# Mutational analysis of a minibinder against a fungal thioesterase domain protein

The target is a thioesterase domain-containing protein from the Dothideomycetes, and the sequence used may cover only one domain of it. The site lies mainly along its N-terminal stretch of short helices and loops, together with a proline-rich loop and a helix further along the chain. The binder is an 85-residue minibinder that meets this surface chiefly with its β-strands and first helix. All structures and binding effects described here are computed, and none has been measured.

Target sequence: MSFPHSLTPPSHFTHLPWCASLLSDASWTIVPTSSRTPKPSTEDSFFAETLQSPRTIRGCLPQHTAPDPTSDPPIREVRILLDLGDGLNGYPHTAHGGLVATLLDEAVGLLLAINMRFRPKEARSKETETGINFFTAYLNISYKAPLMTPGVVLARAGVEKVEGRKRWFWARLEDGRGLVFASAEALFVEARPKL

Starting binder: SEDDMLEVLIETEDGSLITVWVDSKGNVYIGAEAKDLPMPVFIFKKQKKIRRRIKKLLKERPDLSPEELAEEIRKIVYEVLKEKD

Each step mutates the parent, meaning the best design up to that point, and is compared with it.

Step 1. G15F lowers predicted affinity sharply. Binder Gly15, on the second strand, only grazes target Phe3, and with phenylalanine in its place the complex can no longer be modelled with confidence. There are thus no new contacts to interpret. Glycine fits tight spaces and backbone angles that other residues cannot, so a bulky ring may disturb the local fold. The starting design remains the parent.

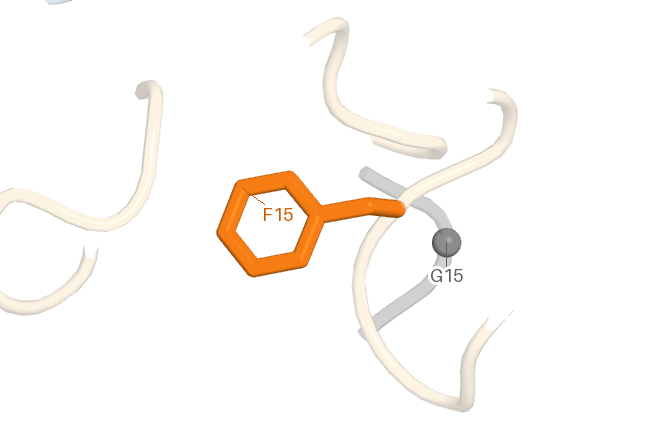
G15F on the binder, with no target residue near enough to draw; close-ups show the old side chain in gray, the new one in orange and target residues in blue. In every panel, a dashed line is a polar contact in that particular model; the text goes by what most predictions agree on, which may be fewer bonds.

Step 2. With R51M, predicted affinity rises. Arg51, on the binder's first helix, makes only glancing contact with target Leu23, Ser24 and Ala26, whereas Met51 packs against Ser24 and Ala26. A flexible, uncharged side chain probably suits this small patch better than a charged group that needs water or an acidic partner. Elsewhere, binder Met39 gains a backbone hydrogen bond to target Arg117 and packs against Arg117 and Phe118, while binder Leu17, Ala34 and Leu37 each lose a contact. R51M is carried forward.

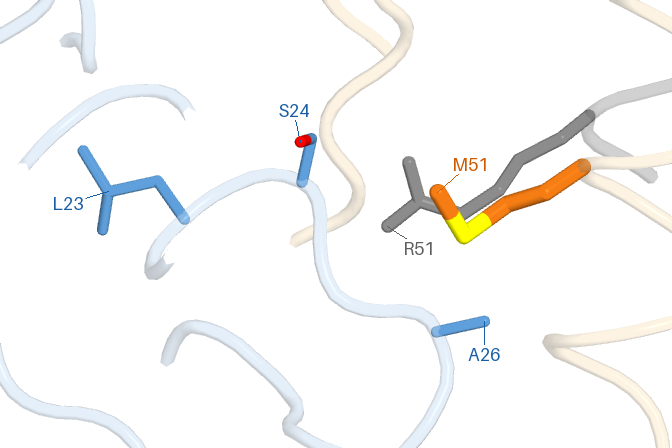
R51M beside target Leu23, Ser24 and Ala26.

Step 3. A32I also raises predicted affinity. Binder Ala32, on the third strand, forms a backbone-to-backbone hydrogen bond with target Ile30. Ile32 keeps that bond and adds side-chain packing against target Thr29. The β-branched isoleucine favors strand geometry and reaches further than alanine, which plausibly reinforces the pairing between the chains. The parent now carries R51M+A32I.

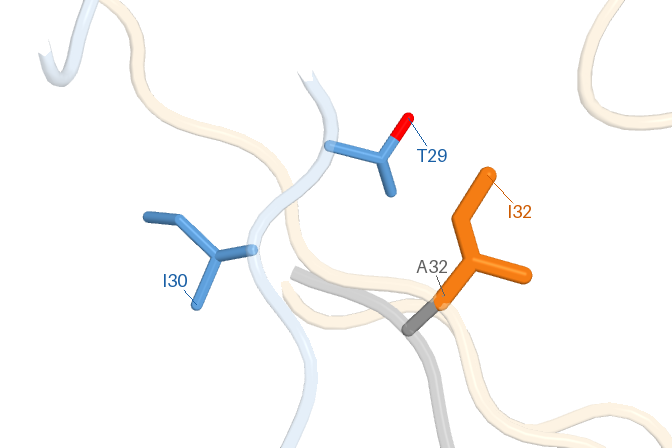
A32I with target Thr29 and Ile30.

Step 4. Predicted affinity falls steeply with F44Q. In the parent, Phe44 of the first helix packs against target Thr29, His64, Pro67 and Phe118. Gln44 hydrogen-bonds to Thr29 and to the backbone of Ala26 and Ser27, and lies against Ser27, Ala66 and Pro67. The binder shifts, however, losing the backbone bond between its own Ile30 and target Ile30, along with the contacts of its Trp21 with target Leu7 and its Tyr29 with target Ser24. The new polar bonds apparently cannot replace a ring seated among largely nonpolar neighbors. Phe44 is retained.

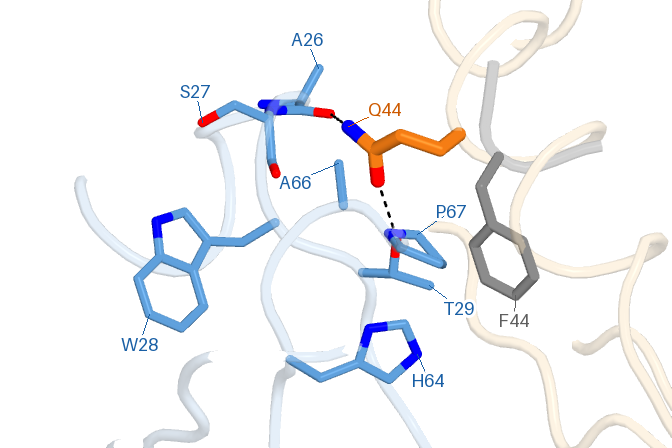
F44Q among target Ala26, Ser27, Trp28, Thr29, His64, Ala66 and Pro67.

Step 5. D36S produces a large fall in predicted affinity. Asp36, in the loop before the first helix, forms a salt bridge with target Arg124 in the starting design but has no persistent target contact in the parent. Ser36 merely brushes target Phe118. The binder again moves, giving up the Ile30 backbone pairing and its contacts from Tyr29 to target Ser24 and from Glu33 to target Phe3. Contacts at position 36 do not explain this, although aspartate may help shape the loop or complement nearby target arginines. The mutation is discarded.

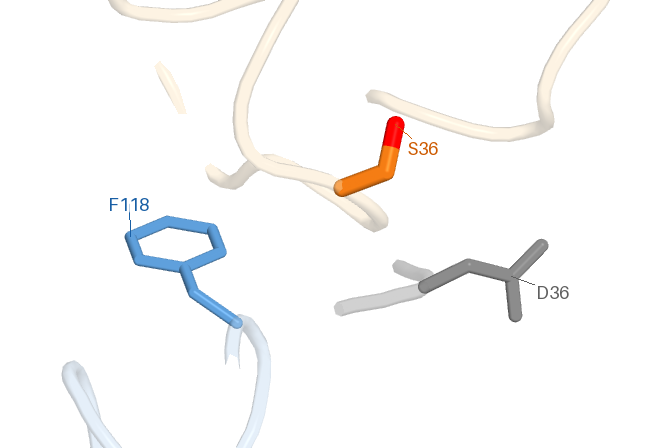
D36S near target Phe118, with the old binder superimposed on the new pose.

Step 6. P38E causes predicted affinity to fall. Pro38, near the start of the first helix, packs against target Phe118, while Glu38 finds no lasting partner. Binder Glu33 loses its salt bridge to target Arg117, and binder Leu37 trades target Arg117 and Arg124 for Pro69, Pro74 and Phe118. Proline packs well on aromatic rings, so losing that contact, together with the salt bridge, may account for the cost in this parent. Pro38 stays.

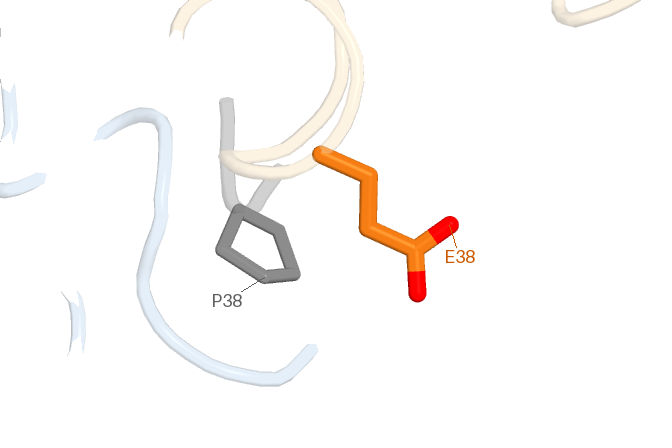
P38E, with the old binder superimposed on the new pose and no target residue within drawing range.

Step 7. For L17T+F44W, predicted affinity falls. Leu17, on the second strand, rests against target Phe3 in this parent, and the smaller, more polar Thr17 loses that contact. Trp44 touches the same target residues as Phe44: Thr29, His64, Pro67 and Phe118. Binder Glu33 also loses target Phe3 and Arg117, and binder Pro38 loses Phe118. The cost could come from reduced packing at 17, crowding by the larger ring at 44, or both, since neither mutation is tested alone. Neither is kept.

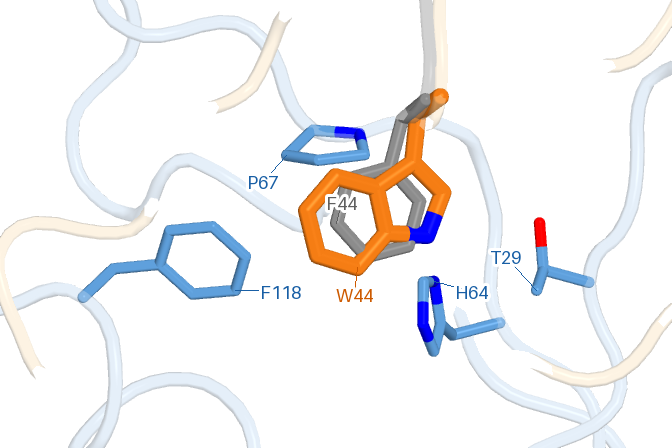
F44W with target Thr29, His64, Pro67 and Phe118.

Step 8. E2I leaves predicted affinity essentially unchanged. Glu2, in the binder's N-terminal loop, packs against target Ser11, which Ile2 only grazes. A hydrophobic side chain seems to find little to bury at this edge of the interface, and the parent is retained.

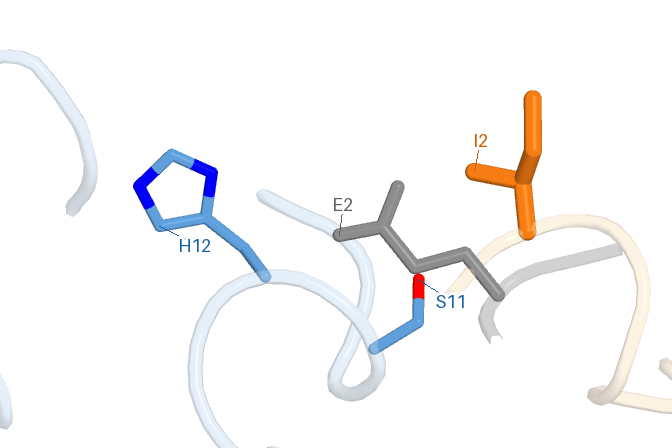
E2I near target Ser11 and His12.

Step 9. Under I30S, predicted affinity falls markedly. Binder Ile30, on the third strand, pairs with target Ile30 through the backbone, and Ser30 preserves that hydrogen bond. Even so, the pose changes, and the binder loses both the salt bridge from Glu33 to target Arg117 and the packing of Phe44 on target Phe118. Because the direct contact survives, the effect is probably indirect: a hydrophobic side chain here may support the binder's fold and hold the strand in position. Serine is not adopted.

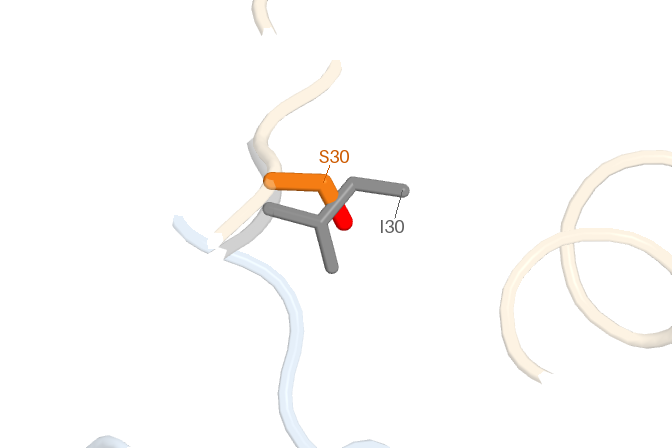
I30S, with no target residue close enough to be shown.

Step 10. E2Q has no appreciable effect on predicted affinity. Gln2 resembles glutamate in size but is neutral, and the packing against target Ser11 fades to a light touch. The negative charge appears to contribute little, and the parent keeps Glu2.

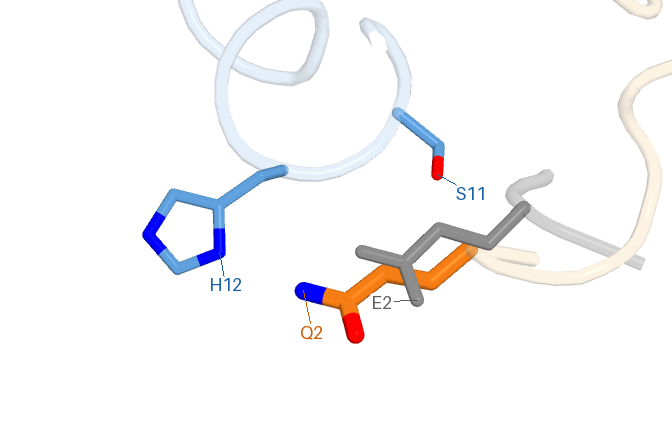
E2Q next to target Ser11 and His12.

Step 11. Predicted affinity holds level with E2R. Arg2 reverses the charge and makes no sustained contact with the target, including Ser11. Acidic, hydrophobic, neutral polar and basic residues all perform alike here, suggesting that the Ser11 contact is dispensable. The parent is unchanged.

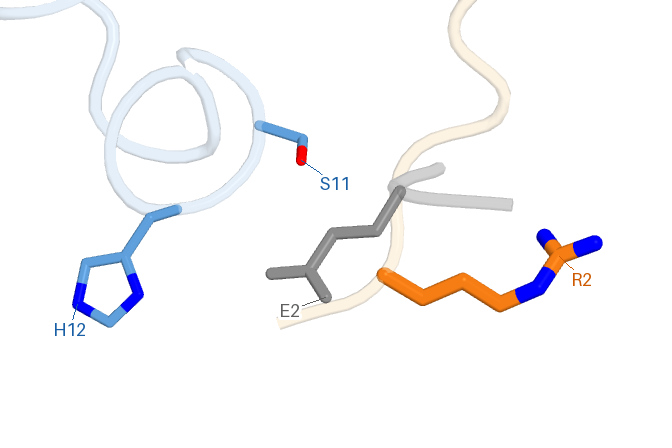
E2R alongside target Ser11 and His12.

Step 12. I30F+P40L brings a rise in predicted affinity. Binder Phe30 keeps the backbone pairing with target Ile30 and adds a backbone hydrogen bond to target Thr29. In the first helix, Pro40 has no stable target contact in the parent, whereas Leu40 packs against target His64, Pro67 and Phe118. Binder Leu37 moves from target Arg117 and Arg124 to Pro69, Pro74 and Phe118, and binder Glu33 loses its salt bridge. Leucine suits this surface of rings and is a better helix former than proline, but the gain cannot be assigned to either mutation alone. Both are carried forward.

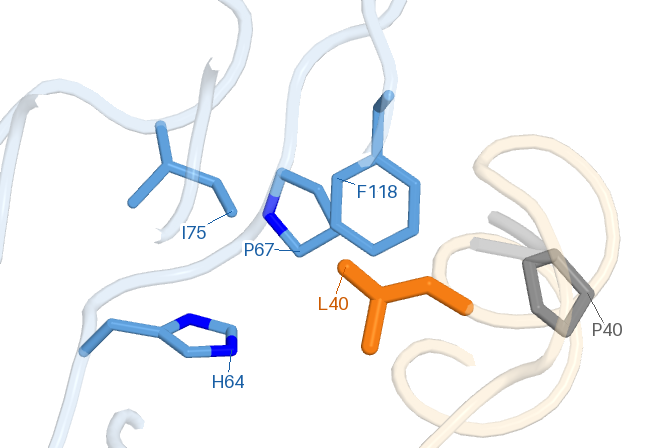
P40L with target His64, Pro67, Ile75 and Phe118.

Step 13. P38E, now made in the new parent, leaves predicted affinity about the same. Neither Pro38 nor Glu38 holds a contact with the target. The contrast with step 6 suggests that the cost depends on context: this parent already lacks the contact from Pro38 to target Phe118 and the Glu33 salt bridge that were lost there. Pro38 is retained.

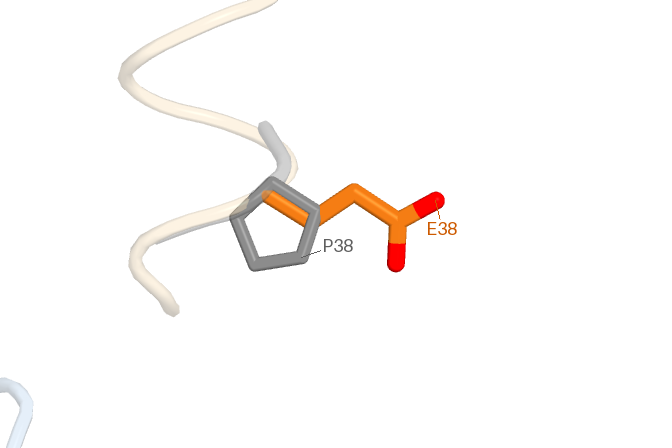
P38E, with no target residue lying near enough to appear.

Step 14. M5S makes little difference to predicted affinity. Met5, in the N-terminal loop, packs against target Pro10 and Ser11, while the shorter Ser5 just reaches Ser11. This packing appears to add little, perhaps because binder Trp21 and Tyr29 also cover Pro10. The parent keeps Met5.

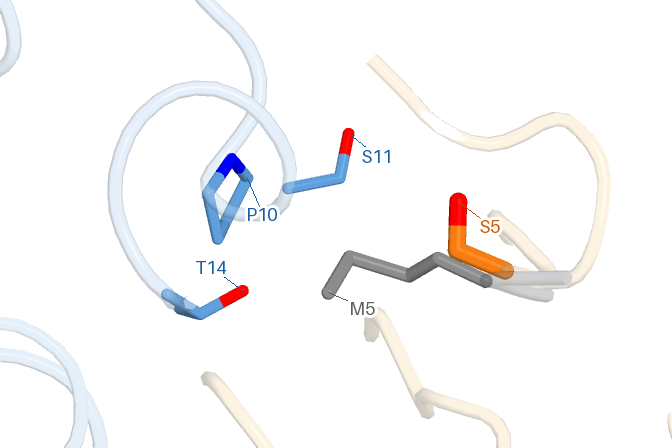
M5S near target Pro10, Ser11 and Thr14.

Step 15. With F30V, predicted affinity is nearly the same. Binder Val30 makes the same backbone hydrogen bonds as Phe30, to target Thr29 and Ile30, so an aromatic ring is evidently not required. Together with the serine result, this points to a need for hydrophobic character more than for a particular size. Phe30 remains.

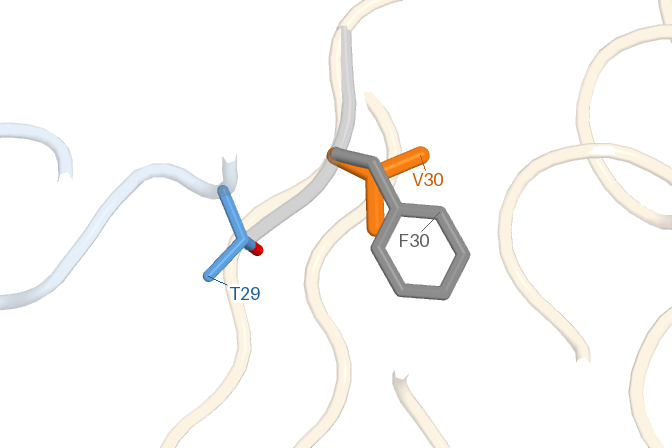
F30V beside target Thr29.

The best design overall is that of step 12, which differs from the start by I30F+A32I+P40L+R51M. Its predicted affinity is far higher than that of the starting binder, and its interface is modelled with confidence.

Final binder: SEDDMLEVLIETEDGSLITVWVDSKGNVYFGIEAKDLPMLVFIFKKQKKIMRRIKKLLKERPDLSPEELAEEIRKIVYEVLKEKD

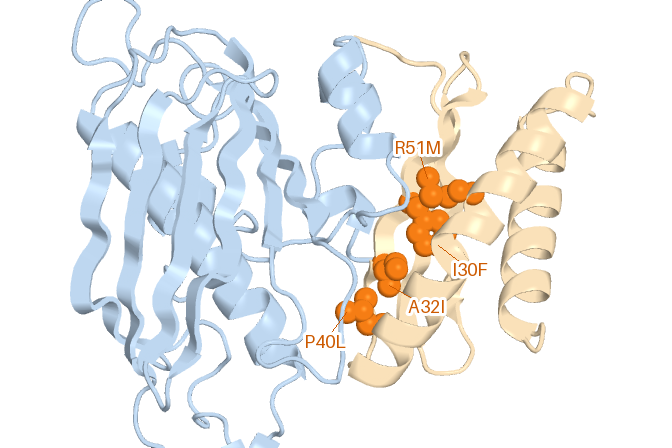
The whole final complex, with the target in pale blue, the binder in pale orange and the side chains that differ from the start as orange spheres.

Against this target, the predictions favor a binder strand that pairs with the backbone of target Ile30, backed by a helix with a largely nonpolar face. On the strand, binder position 30 is best kept hydrophobic, as isoleucine, phenylalanine or valine, and isoleucine at 32 adds packing on target Thr29. On the helix, the models favor phenylalanine at 44, near target Thr29 and Pro67, and methionine at 51, against target Ser24 and Ala26. Binder Leu37, Leu40 and Val41 cover the patch formed by target His64, Pro67, Pro69, Pro74 and Phe118, although none is tested singly. Binder Trp21 and Tyr29, around target Pro10, and binder Gln47, which hydrogen-bonds to target Ala26, Trp28 and Thr29, appear in both the starting and final interfaces but are never varied.

The predictions disfavor small polar residues at binder position 30, glutamine at 44, a bulky replacement for Gly15, serine in place of Asp36, and the L17T+F44W pair. Positions 2 and 5 tolerate the substitutions tried, and position 38 accepts glutamate in the parent where proline no longer touches the target.